# A nanobody against a Marinobacterium ferredoxin

The site on this 2Fe-2S ferredoxin from Marinobacterium poses a mixed chemical problem. A binder must satisfy the exposed backbone of a loop running from N43 to A51, cover the nonpolar F27, V44 and P46, and accommodate the positive charges of R26 and K48.

Target sequence: MSQNKIVACKTHEVAPGQQKIVQLDRFSVGVFNLGGEFHALLNVCPHKGAALCEGPVCGTAAQTDERDFIYCKENALVRCAWHGWEFDIKSGEFLVDPSIKAKTFPVSVEGEDVVVHL

Starting nanobody, numbered sequentially rather than by an antibody scheme: QVQLVESGGGSVQAGGSLRLSCVASGDTVSDYPVGWFRQAPGKEREGVAALYPLIDITYYADSVKGRFTVSLDNAKNTVYLQMNSLKPEDTALYYCAARELYSGGALDPSKYDYWGQGTQVTVSA

Co-folded model of the target and the binder:
């Protein structure tokens, strides 16, 4: 079917370290702001089908003393509320076993628009 | 608008197998998340298995994982539930359902938009 580039939100609608859930066509999508970089995940956990993107954005235990660093940089995670599975927001990879992945979507920033490529 | 019709239910002894079919019409079933749900007398409807075709992921309730397999035959516009090693507690009315949205709640019946009429599965000891 047609490729869809859909404006999901404005950049200012998602503060650093936060996410916004939007419906884009058939998909419920979490748009995450990681230190000014925007990323998108499908709002379903590959484990048991929970609403993944409604969980907290967090860092690894090894980086608890530098939470600002985690939110602004790499290795930012979202934690599924049901079983605490943590997924890398950029790659979608499950922290413990990267062969398990949440669905990601490419994102571009066009002016003030966060554009998700479905 | 997708319409769903289940078939393949019946009576079987514990340890046996059944394959349920969910034939879709009115639209292409591979565009939709599809779930199998069941309801035993006096109990709430519960999710059993689901297939999210566009992202190629399946989900299973813990009670059936390893015993049940959901699959899709695109050419027949049909979703199957293969049920092996059946137990008396699997006795229920089984429903096929489809939903518009790819989101969480894969095994949550309240998230599904289109429902079949159900097919009875009875497993005797």
């Amino acid at each position: 079917m047609s490729q869809n580039k859909i404006v999901a939100c404005k950049t200012h609608e998602v503060a650093p370290g936060q996410q916004k859930i939007v419906q884009l066509d058939r998909f419920s999508v979490g748009v995450f702001n990681l230190g000014g970089e925007f990323h998108a995940l499908l709002n379903v956990c590959p484990h048991k089908g929970a609403a993944l993107c409604e969980g907290p954005v967090c860092g690894t235990a090894a980086q608890t003393d530098e939470r600002d660093f985690i939110y602004c940089k790499e290795n930012a995670l979202v934690r599924c509320a049901w079983h605490g599975w943590e997924f890398d927001i950029k790659s979608g990879e499950f922290l413990v076993d990267p062969s398990i992945k949440a669905k990601t979507f490419p994102v571009s920033v066009e002016g003030e628009d966060v554009v998700v490529h479905l | 608008q997708v319409q769903l019709v289940e078939s393949g239910g019946g009576s079987v002894q514990a340890g046996g197998s059944l394959r349920l079919s969910c034939v879709a019409s009115g639209d292409t079933v591979s565009d939709y998340p599809v779930g199998w749900f069941r309801q035993a007398p006096g109990k709430e409807r519960e999710g059993v298995a689901a297939l999210y075709p566009l992202i190629d992921i399946t989900y299973y309730a813990d009670s059936v994982k390893g015993r049940f397999t959901v699959s899709l035959d695109n050419a027949k516009n049909t979703v199957y539930l293969q049920m092996n090693s059946l137990k008396p507690e699997d006795t229920a009315l089984y429903y096929c359902a489809a939903r518009e949205l790819y989101s969480g709640g894969a095994l949550d019946p309240s998230k599904y938009d289109y429902w079949g009429q159900g097919t009875q599965v009875t497993v005797s000891a």

All structures and outcomes here are computed, and none has been confirmed by experiment. Each variant is compared with the parent sequence, the best design up to that point.

## CDR2 and CDR3 along the target's loop

The first variant is D31I+Y59V+L101F+A106R. Binder D31 and A106 hydrogen-bond through their backbones to target R26 and G49. Binder Y59 covers P46 through G49 and bonds to the C45 backbone, while L101 lies against Q23, R26 and F27. Predicted binding is far weaker than the parent's. No reliable pose emerges, so the damage cannot be localized.

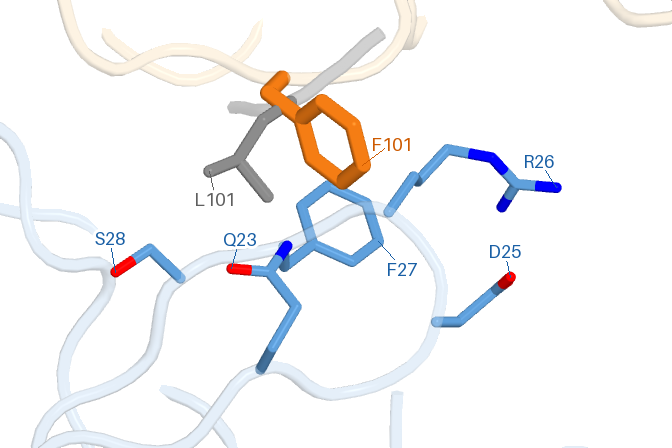
L101F near target Q23, R26 and F27, with the old side chain gray, the new one orange and target residues blue. The close-ups each come from a single predicted structure, whose polar contacts are dashed; some don't hold up in repeat predictions, and the text doesn't count them.

Y59A alone removes the ring from the target's loop. Modelled binding is weaker. Alanine reaches only K48, and binder Y60 loses its backbone hydrogen bond to that lysine, suggesting that the ring helps seat this region.

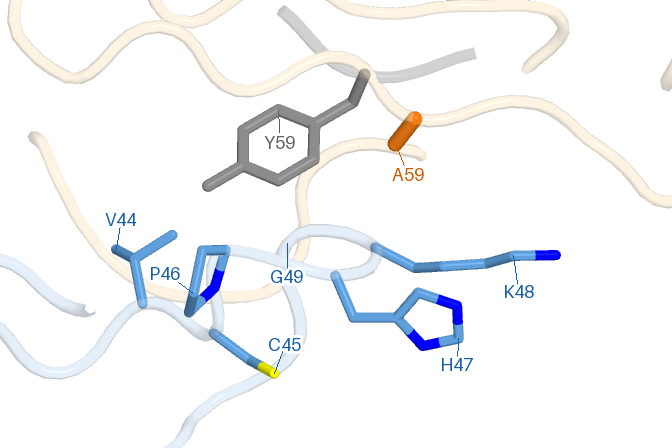
Y59A beside target C45 through G49.

G104F adds a ring where the binder's backbone pairs with target N43. The predicted effect is neutral. The pairing survives and the ring meets A50 and A51, but the Y60–K48 bond and L101–F27 contact disappear, perhaps cancelling the gain.

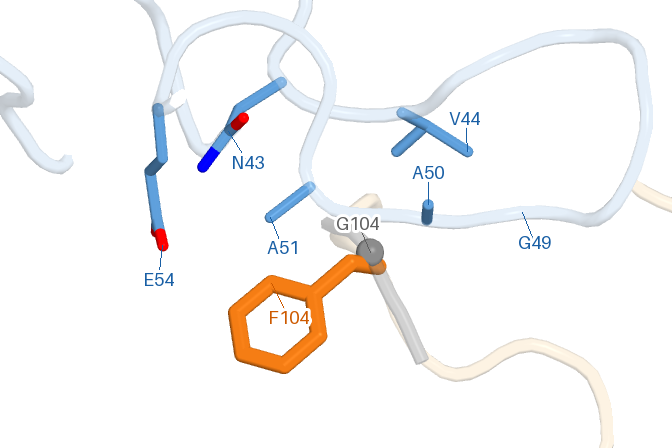
G104F with target N43, A50 and A51.

## Around target R26 and P46

E100R reverses a binder charge that forms a salt bridge with target R26. Predicted affinity rises, and this variant becomes the parent sequence. The arginine only grazes R26, so the contacts do not explain the gain, though the salt bridge is evidently dispensable in the model.

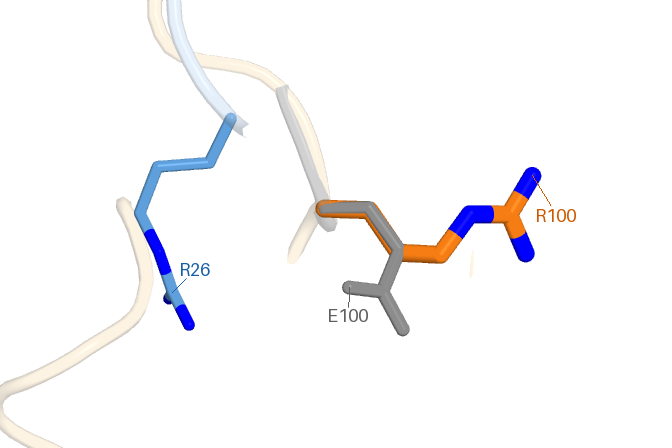
E100R next to target R26.

Y59H puts a smaller, more polar ring in place of the tyrosine covering target P46 through G49. This variant is expected to bind far more weakly than its parent. Histidine bonds to the C45 and G49 backbones but leaves P46 and H47, while binder L101 loses its packing on Q23, F27 and S28. Hydrogen bonds apparently cannot replace a broad nonpolar face here.

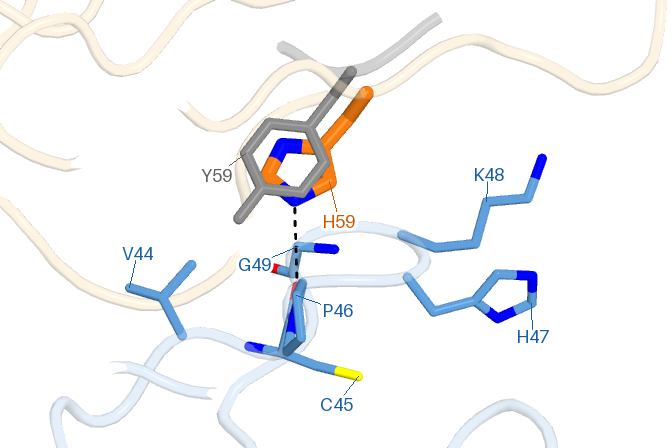
Y59H with target C45, P46, H47 and G49.

Y52H+I55E+L101Y+G104L alters binder residues that touch, respectively, target V44, L42 and K103, the stretch around R26, and the N43 backbone. Computed binding is much weaker, with no dependable pose. Polar groups may suit V44 and L42 poorly, but no substitution is isolated.

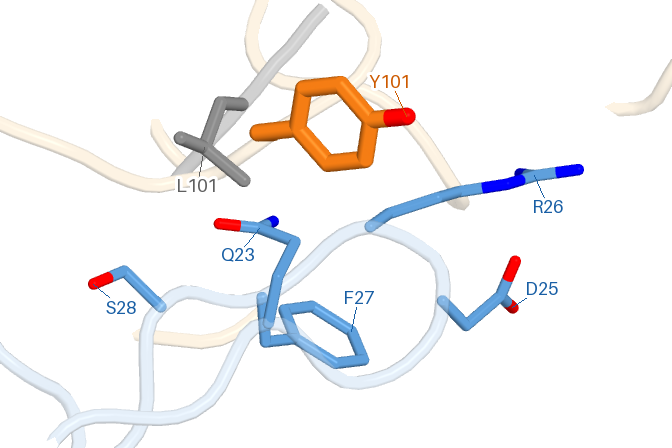
L101Y near target Q23, R26, F27 and S28.

## CDR3 at target S28 and N43, with its CDR2 neighbors

S103D replaces a binder serine that only brushes target S28, N43 and V44. The substitution makes essentially no predicted difference and is not kept. Aspartate hydrogen-bonds to S28 and N43, which may merely repay the cost of stripping water from its charge.

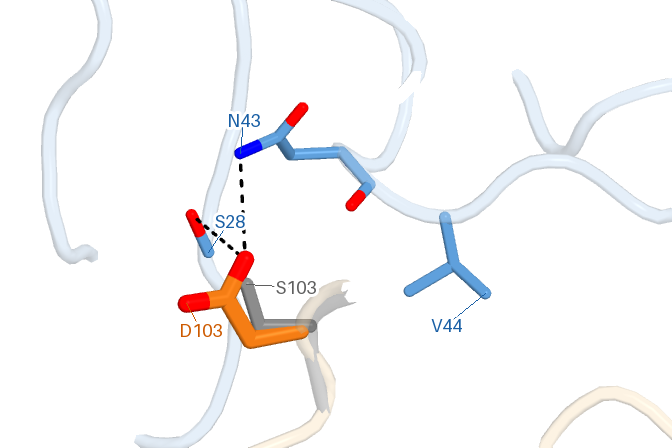
S103D with target S28, N43 and V44.

Y52N+Y59H+Y102R+S103G changes that serine and three binder tyrosines: Y52 on target V44, Y59 over P46, and Y102, which pairs backbones with R26 and S28 and rests against R26, F27 and L42. Modelled affinity falls sharply, and no trustworthy pose remains. Y59H, already costly alone, could account for this.

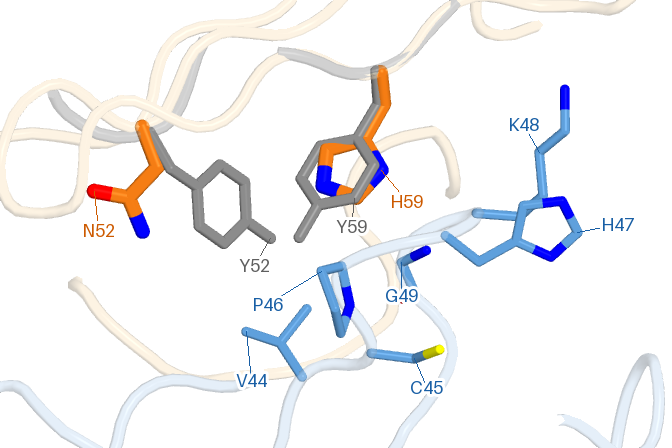
Y59H and Y52N laid onto the parent's pose, beside target V44 through G49.

D31E+L54E+Y59R+S103R places charges at the binder's D31 backbone contact with target R26, the Y59 ring site, and the lightly engaged L54 (near R26 and F27) and S103. Predicted binding is far below the parent's, and the pose is uncertain. Arginine at 59 would approach target K48, a plausible but unproven liability.

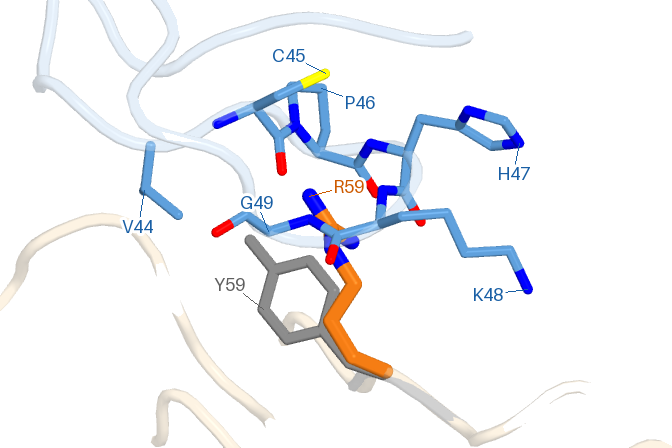
Y59R laid onto the parent's pose, near target P46 and K48.

I57G+Y59F+L101T+S103D changes binder I57 and Y59, both on target P46, along with L101 on Q23 and R26 through S28, and the marginal S103. Computed binding is stronger, making this the parent sequence.

Phenylalanine gives up the C45 hydrogen bond but covers V44, P46, K48 and G49. Binder G57 and T101 largely withdraw from the target, while D31 and A106 gain packing on R26 and G49. D103 bonds to S28 and N43, despite the like charge of target E54 nearby. S103D was neutral alone, and no single substitution can take the credit.

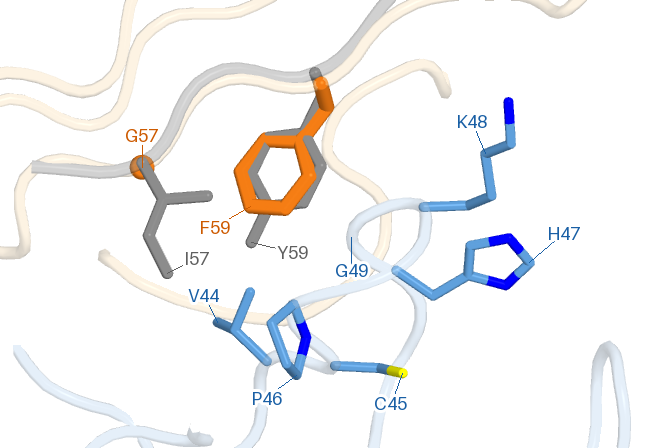
Y59F and I57G with target V44, P46, K48 and G49.

F59Y+Y102D+D103L+G104S restores the hydroxyl over the target's loop and rewrites the CDR3 segment bonded to R26, S28 and N43. The predicted effect is strongly unfavorable, leaving no credible pose. Tyrosine at 59 served earlier parents, so suspicion falls on the CDR3 changes.

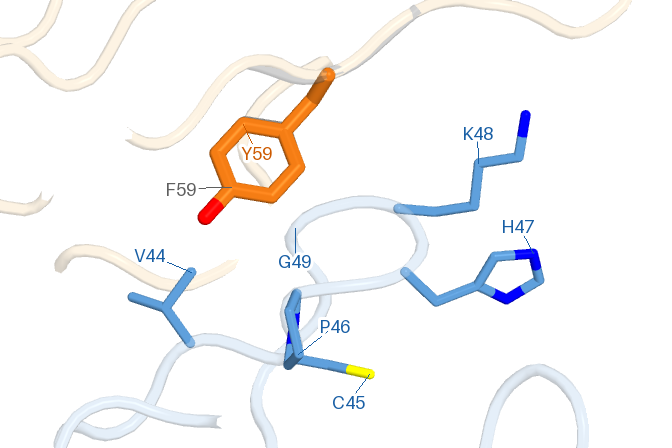
F59Y laid onto the parent's pose, beside target V44 through G49.

## The backbone pairings and their flanks

L54F+I55Y+Y102I+G105S involves binder L54 on target R26, I55 on L42 and K103, Y102 on R26 and F27, and G105, paired with the G49 backbone. Expected affinity drops. Binder F54 now meets F27 and K103, Y55 shifts to V44 and P46, and both I102 and S105 keep their backbone bonds. The D31–R26 packing and Y60–K48 bond are lost, perhaps because the larger CDR2 rings reposition the binder.

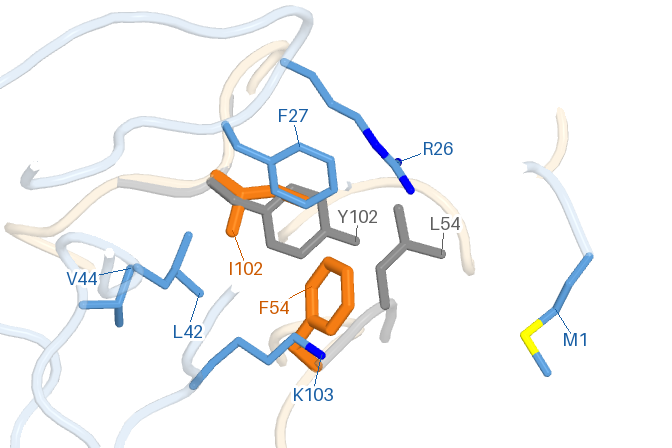
Y102I and L54F with target R26, F27, L42 and K103.

G105S alone tests the binder glycine paired with target G49. Predicted binding is on par with the parent's, which is retained. The pairing holds and binder T101 gains contact with Q23. Serine seems to fit, pointing to the other substitutions for the preceding loss.

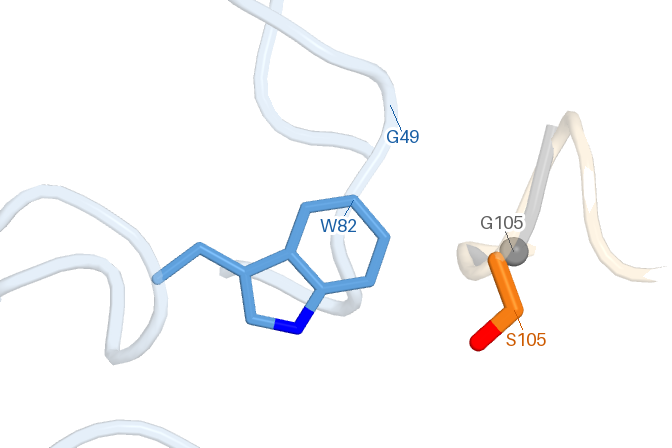
G105S with target G49 and W82.

D103P replaces the binder aspartate bonded to target S28 and N43. Modelled binding is far weaker. Proline hardly contacts either, and new binder contacts with R26, including a D31 salt bridge, do not compensate. Since serine did as well as aspartate without those bonds, the likelier cause is proline's rigid backbone and missing amide hydrogen.

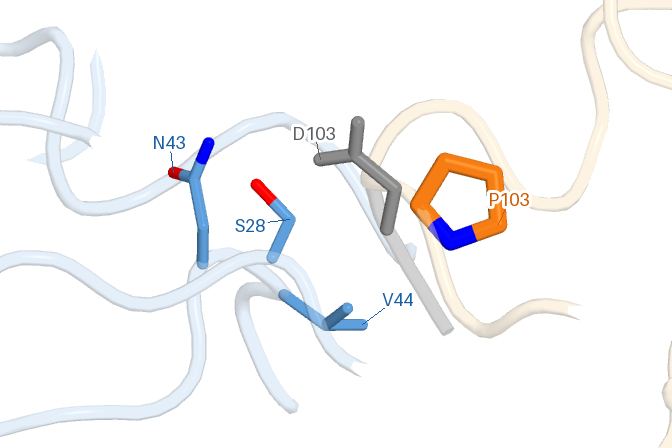
D103P with target S28, N43 and V44.

L54G+R100Y+D103S+G104V changes binder L54 on target R26, R100 at its fringe, D103 on S28 and N43, and G104, paired with N43. The predicted effect is heavily unfavorable. Binder Y100 bonds to D25 and R26, but G54 loses contact, S103 makes little, and V104 touches A51 without the N43 pairing. Phenylalanine preserved that pairing, so valine's branching near the backbone may be responsible, though it is never tested alone.

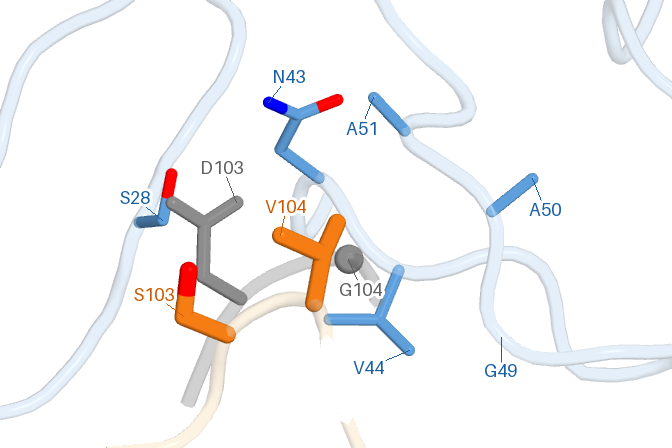
G104V and D103S with target S28, N43 and A51.

## The whole interface

The best design carries I57G+Y59F+E100R+L101T+S103D. It is predicted to bind far better than the start, with moderate confidence in the modelled interface.

Final sequence: QVQLVESGGGSVQAGGSLRLSCVASGDTVSDYPVGWFRQAPGKEREGVAALYPLIDGTFYADSVKGRFTVSLDNAKNTVYLQMNSLKPEDTALYYCAARRTYDGGALDPSKYDYWGQGTQVTVSA

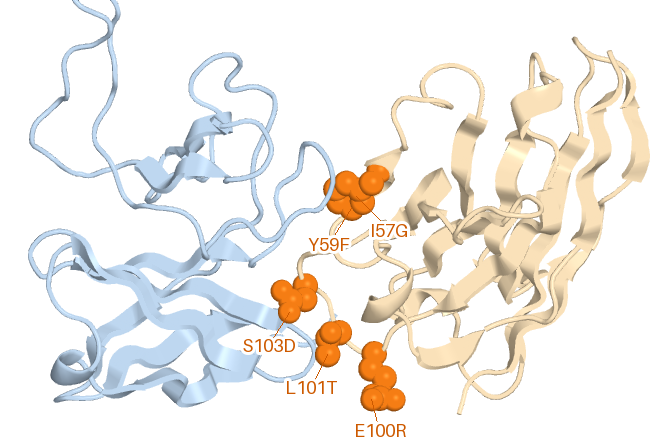
The final complex, with the target pale blue, the binder pale orange and the side chains that differ from the start as orange spheres.

The predictions favor a CDR3 whose residues 102 and 104 through 106 pair backbones with target R26, S28, N43 and G49. Binder position 103 accepts serine or aspartate, 105 tolerates serine, and 100 does better with arginine than glutamate.

They also favor phenylalanine or tyrosine at binder position 59, covering target P46 through G49. Around it, the best design retains Y52 on V44, I55 on L42, and framework Y60 and D62 on K48, although none is tested individually. Avoid alanine or histidine at 59 and proline at 103, and be wary of trading ring packing or backbone pairing for extra polar contacts.